An alanine near the end of a helix, the middle one of three in a row, marked this site on the REDY-like protein HapK from Alphaproteobacteria. Around it lay more alanines, a few glutamines and histidines, a small hydrophobic patch and a loop carrying an aspartate. The binder was a nanobody (VHH), numbered here sequentially along its chain. All structures and outcomes described are model predictions, and none was measured in an experiment.

Target sequence: MKFLLVVKLSLSKPFAHWAERFDQHSQARAAAGIEDVFRHPVIGEQAAVYAVRTTTPRAVHDMIYDPAVRGHIEESGFVIGSEQILVCDGEV

Starting nanobody: EVQLQASGGGLVQAGGSLRLSCAASRSLSDFYAAGWYRQAPGKQRELVASILNRGSTYYPDSVKGRFAISRDNAENTVYLQMNSLKPEDTAVYYCNTITFSGRQFWGQGTQVTVSS

That alanine was the target's A31. In the starting complex, the nanobody's S50 lay against it and hydrogen-bonded to its backbone. Also from CDR2, L52 covered the target's A31 and A32, and Y58 rested on G33. Y32 of CDR1 touched the target's A28, M63 and V69. From CDR3, I98 met Q27 and A28, Q104 leaned on Q27, and F100 contacted A68 while its backbone hydrogen-bonded to H25. Each variant carried one replacement in the nanobody and was compared with the parent, meaning the best design up to that point.

N53→Y, in CDR2, came out ahead in the prediction. The asparagine had made no lasting contact with the target, whereas the tyrosine formed a hydrogen bond to the target's D66. A long, rigid side chain tipped with a hydroxyl suits a carboxylate lying beyond an asparagine's reach, which probably accounted for the gain. This variant became the parent.

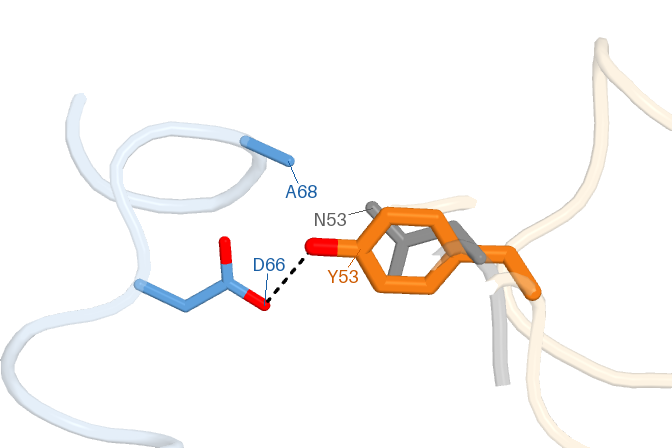
N53→Y beside D66 and A68, with the old side chain in gray, the new one in orange and the target's residues in blue. In every panel, a dashed line is a polar contact in that particular model; the description keeps to bonds found in a majority of the models.

S50→I was strongly disfavored by the calculation. The CDR2 serine had sat against the target's A31 and bonded to its backbone, and with isoleucine the model could not place the nanobody with confidence. Isoleucine is larger and has no hydroxyl, so crowding, loss of the bond or both may have been responsible.

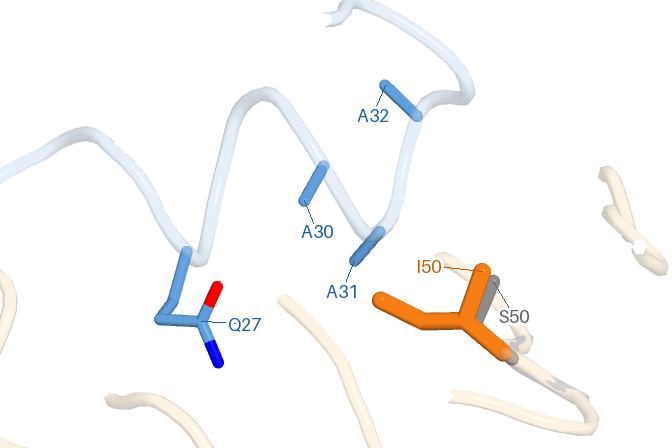
S50→I, superimposed on the parent's pose, with the target's Q27, A30, A31 and A32.

S50→H was predicted to diminish binding sharply. Histidine can donate a hydrogen bond, but it does so from a ring much bulkier than serine's side chain, and no reliable pose emerged. Polarity alone was apparently not enough so close to the target's backbone at A31.

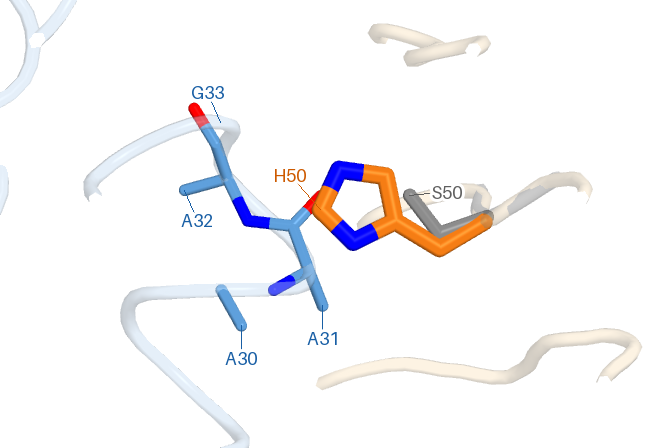
S50→H, overlaid on the parent's pose, next to the target's A30, A31, A32 and G33.

G102→L, in CDR3, left predicted affinity about unchanged. The glycine had only grazed the target's Q24 and H25, while the leucine settled against H25 and H72. The backbone hydrogen bond of the nanobody's F100 moved from H25 to H72. Meanwhile its Y32 lost contact with the target's A28, and its R54 gave up a salt bridge to D66. Gains and losses seemed to cancel, and the parent kept its glycine.

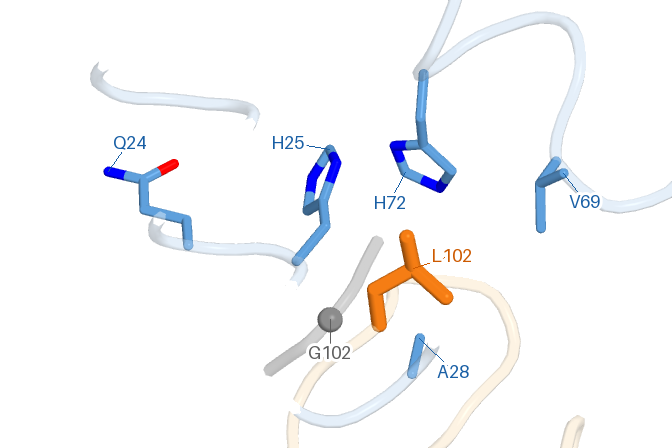
G102→L among the target's Q24, H25, A28, V69 and H72.

With L52→N, predicted affinity decreased steeply. The CDR2 leucine had covered the target's A31 and A32, and the asparagine variant had no dependable pose. Alanine methyl groups offer an amide nothing to bond with, so a polar side chain of similar size was probably a poor substitute for the hydrocarbon.

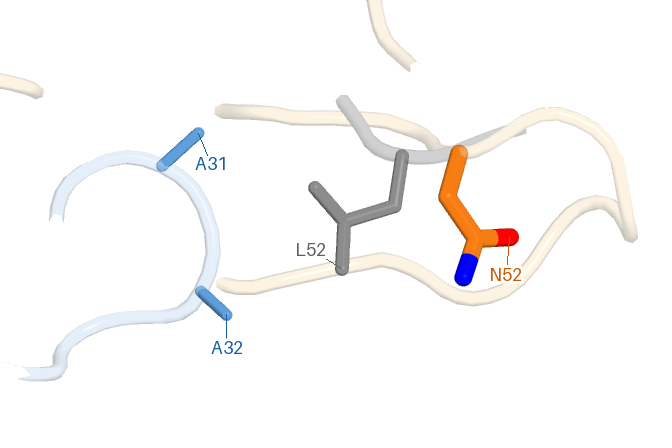
L52→N facing the target's A31 and A32.

S50→N came out far behind in the prediction. Asparagine is a fairly small hydrogen-bond donor, yet the model found no convincing arrangement to replace the one in which serine bonded to the target's A31. Even an amide may have been too large for the space, or may have held its donor in the wrong place.

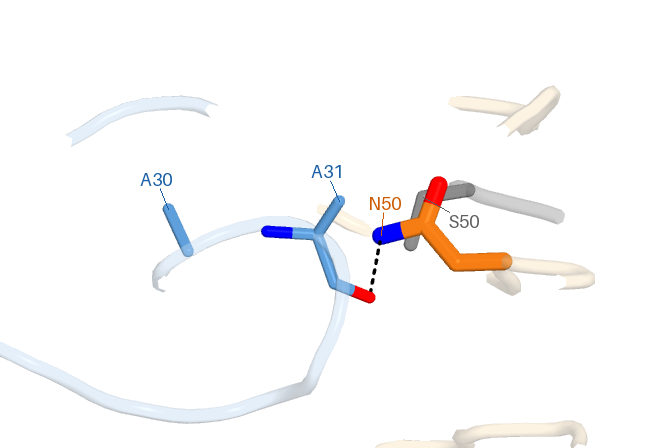
S50→N near the target's A30 and A31.

I98→E, in CDR3, was computed to be highly unfavorable. The isoleucine had lain against the target's Q27 and A28, but the glutamate touched and hydrogen-bonded to H25, and the whole pose shifted. The nanobody's Y32 now met H25, its A33 met Q27 and its Y58 met A30. In exchange, F100 lost its backbone bond to H25 and Q104 left Q27. The new contacts evidently did not repay the loss of a well-fitted nonpolar side chain and the likely cost of partly burying a charge.

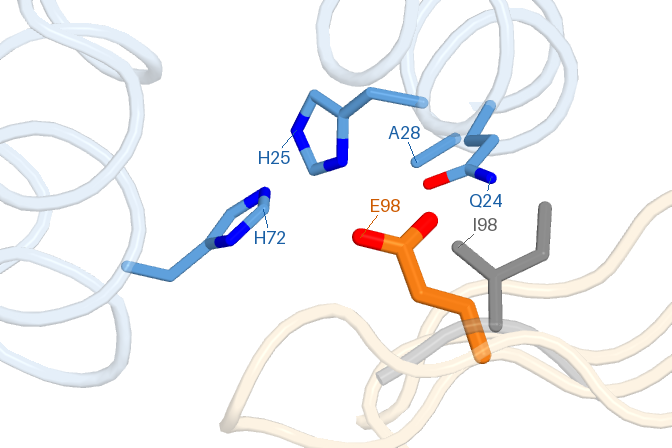
I98→E with the target's Q24, H25, A28 and H72, the parent being superimposed on the new pose.

F100→W, also in CDR3, was predicted to diminish binding. The tryptophan kept the backbone bond to the target's H25 and the phenylalanine's contacts with A68 and V69, and it reached H72 as well. The contacts therefore did not explain the decline, although the larger ring may have fitted less comfortably.

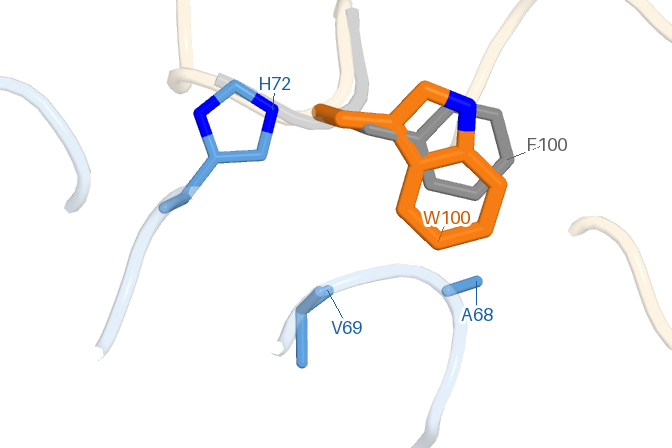
F100→W against the target's A68, V69 and H72.

The calculation weighed heavily against L52→P. No trustworthy pose remained once the leucine over the target's A31 and A32 was gone. Proline is largely nonpolar, but its side chain folds back onto the backbone, so it probably lacked the reach to cover the alanines and may also have distorted CDR2.

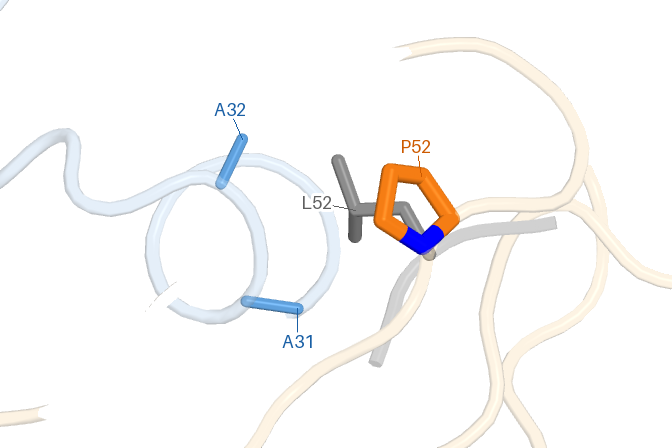
L52→P opposite the target's A31 and A32.

Y32→I, in CDR1, decreased predicted affinity. In the parent the tyrosine spanned the target's A28 and M63. The isoleucine touched V69 instead, and the nanobody's Y58 picked up a contact with the target's A32. A broad ring seemed better able than a short, branched chain to bridge the alanine-rich helix and the hydrophobic patch beside it.

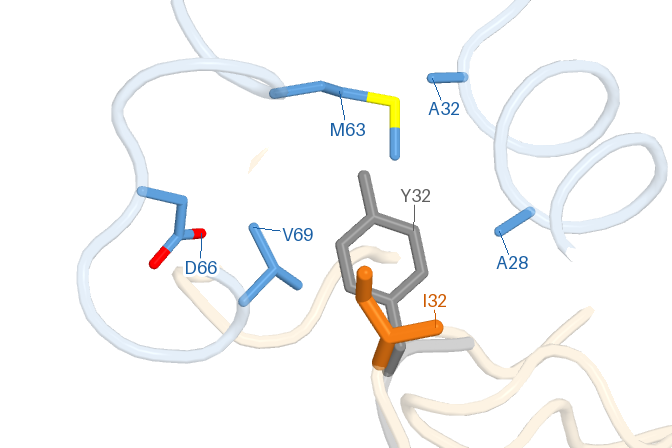
Y32→I with the target's A28, A32, M63, D66 and V69.

Q104→P, in CDR3, was favored by the calculation. Both residues rested on the target's Q27, and the nanobody's F100 actually lost its backbone bond to H25, so the contacts gave no clear reason for the gain. Proline restricts the backbone and may have steadied the loop in a useful shape. The new parent carried N53→Y/Q104→P.

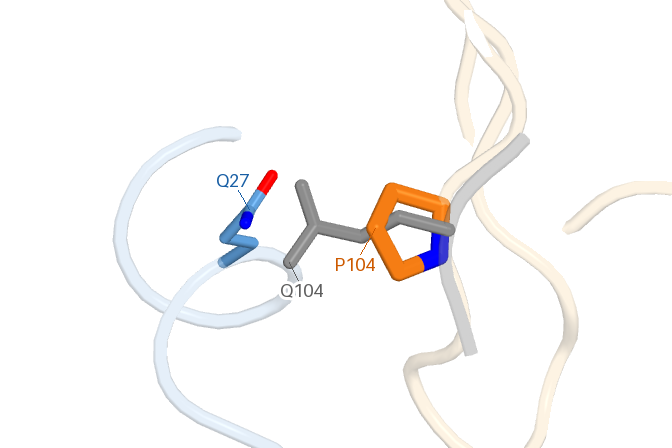
Q104→P next to the target's Q27.

Y53→N, which restored the original CDR2 residue, came out behind in the prediction. The tyrosine had hydrogen-bonded to the target's D66 and lain against both D66 and A68, whereas the asparagine again found no steady partner. F100 recovered its backbone bond to H25, but that did not compensate. The reversal supported the value of Y53 in a second background.

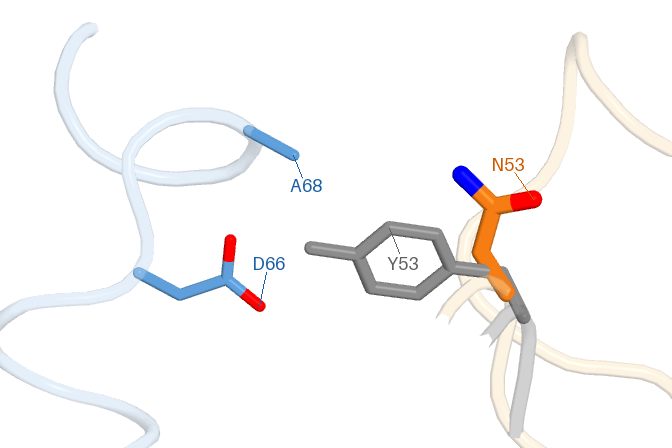
Y53→N beside the target's D66 and A68.

For P104→Y, the calculation gave a large drop in affinity. Tyrosine touched the target's Q27, as proline and glutamine had, so the contacts again left the result unexplained. Three residues with the same partner had fared very differently, suggesting that loop shape or side-chain bulk mattered more here than contact with Q27 itself.

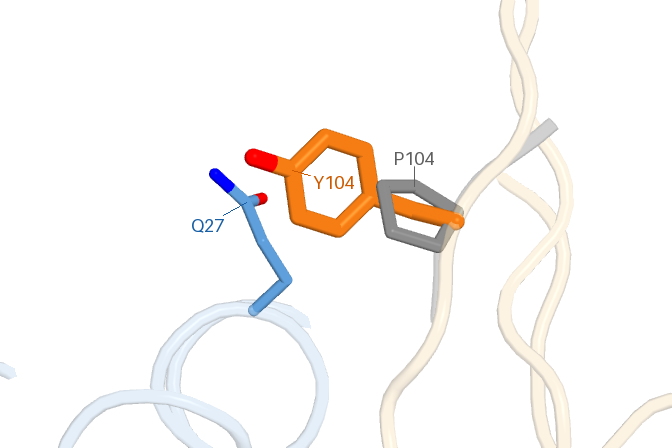
P104→Y alongside the target's Q27.

L52→T was predicted to weaken binding greatly. The threonine merely brushed the target's A31 and did not reach A32, both of which the leucine had covered. F100 regained its backbone bond to H25, again without rescuing the variant. Together with asparagine and proline, threonine pointed to a need for both length and nonpolar surface at position 52.

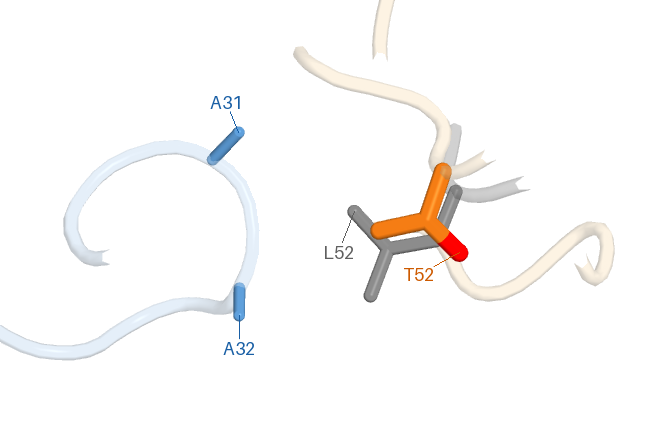
L52→T by the target's A31 and A32.

I98→W fell far behind the parent in the prediction. Isoleucine had fitted against the target's Q27 and A28, but with tryptophan the model did not settle on a credible complex. The indole is hydrophobic but probably too large to lie there. With the glutamate result, this suggested that the position needed moderate size as well as nonpolar character.

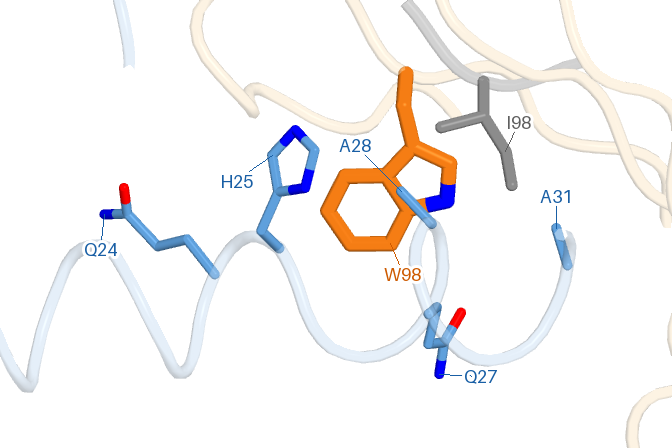
I98→W with the target's Q24, H25, Q27, A28 and A31.

S50→L was computed to be very unfavorable, and its pose was uncertain. Leucine suited the target's alanines from position 52, but at position 50 it replaced a small residue bonded to the backbone of A31. It branches farther out than isoleucine does, and that difference brought no apparent relief.

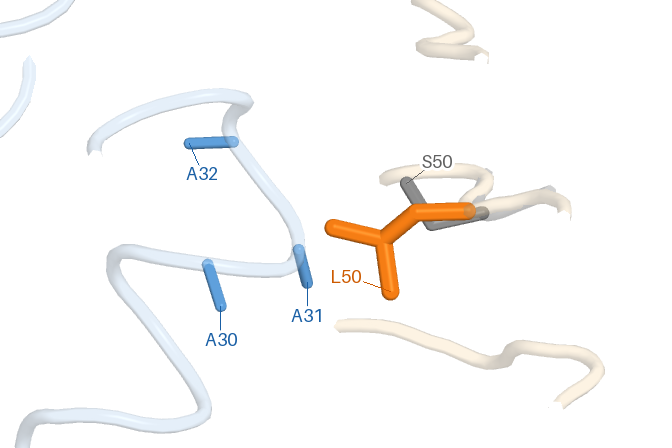
S50→L, placed on the parent's pose, near the target's A30, A31 and A32.

With G102→T, predicted affinity decreased greatly. In this parent the glycine lightly touched the target's Q24, H25 and A28. The threonine lay against H25 and hydrogen-bonded to the backbone of Q24, and the nanobody's N96 gained a hydrogen bond to Q27. These additions did not account for the loss. Threonine branches close to the backbone, unlike glycine or leucine, and may have strained the loop.

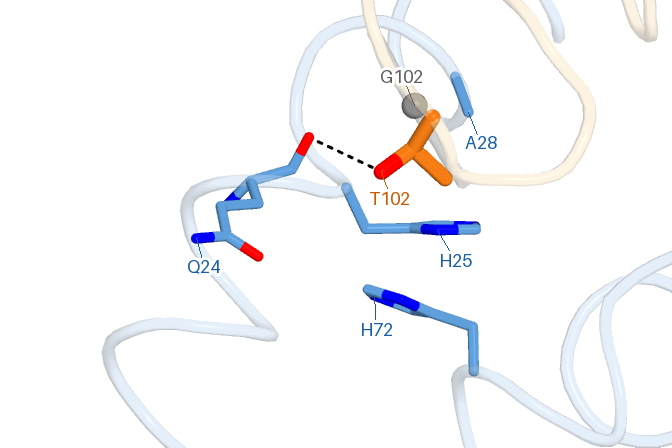
G102→T among the target's Q24, H25, A28 and H72.

S50→V was heavily disfavored by the calculation. Valine was the smallest replacement tried at this position, yet it too left the nanobody without a well-defined pose. Like the others, it added bulk and removed serine's hydroxyl, so the variants could not separate a lack of room from the loss of the bond to the target's A31.

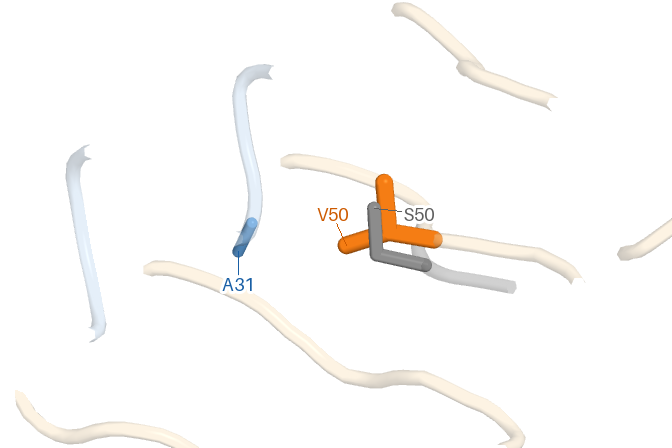
S50→V, superimposed on the parent's pose, at the target's A31.

G102→L, now made in the parent carrying P104, was predicted to boost binding. Where glycine had skimmed the target's Q24, H25 and A28, leucine nestled against H25, A28, M63 and V69, and the nanobody's framework residue W106 gained a contact with Q27. The same replacement had been neutral alongside Q104, when it lay against H25 and H72. The two backgrounds differed only at position 104, so the proline probably shaped CDR3 in a way that let the leucine reach the hydrophobic patch. The replacement was kept.

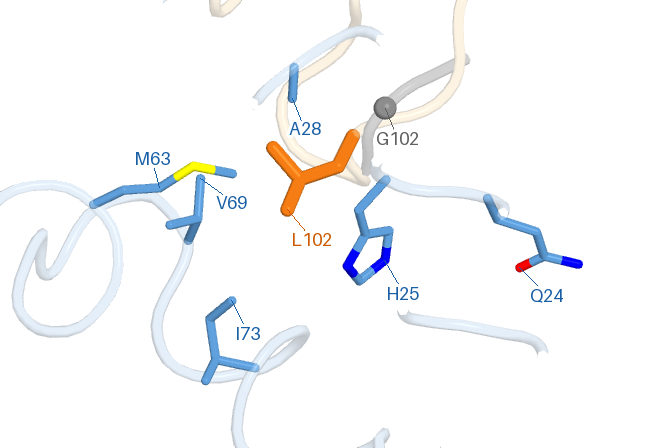
G102→L with the target's Q24, H25, A28, M63, V69 and I73.

The best design overall thus carried N53→Y/G102→L/Q104→P. It came out far ahead of the starting nanobody in the prediction, and its interface was modelled with confidence.

Final nanobody: EVQLQASGGGLVQAGGSLRLSCAASRSLSDFYAAGWYRQAPGKQRELVASILYRGSTYYPDSVKGRFAISRDNAENTVYLQMNSLKPEDTAVYYCNTITFSLRPFWGQGTQVTVSS

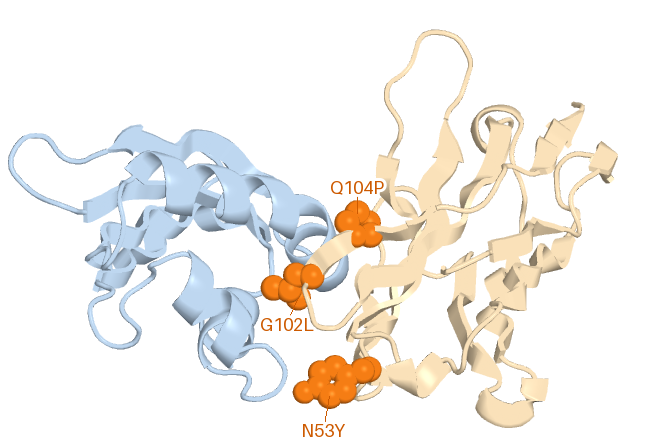
The final complex, with the target in pale blue, the nanobody in pale orange and the side chains that differ from the start as orange spheres.

Taken together, the predictions favored a binder that fitted closely over the target's alanine-rich helix. That called for serine at position 50, bonded to the backbone of A31, for leucine at 52 across A31 and A32, and for a medium-sized nonpolar residue, isoleucine, at 98 against Q27 and A28. Around this core, the calculation preferred an aromatic ring at 32, phenylalanine over tryptophan at 100, and a tyrosine at 53 long enough to bond to the target's D66. In CDR3 it favored proline at 104 and, in that company, a leucine at 102 reaching H25, A28, M63 and V69. In the final model the target's Q27 also had hydrogen bonds with the nanobody's Y37 and N96, though neither position was varied.

The predictions argued against anything larger than serine at 50, shorter or polar side chains at 52, an acidic or very bulky residue at 98, threonine at 102 and tyrosine at 104. Added contacts alone did not ensure a gain, since several disfavored variants made new hydrogen bonds. What the calculation favored was a snug fit on the alanines, extended to D66 and the hydrophobic patch without disturbing that fit.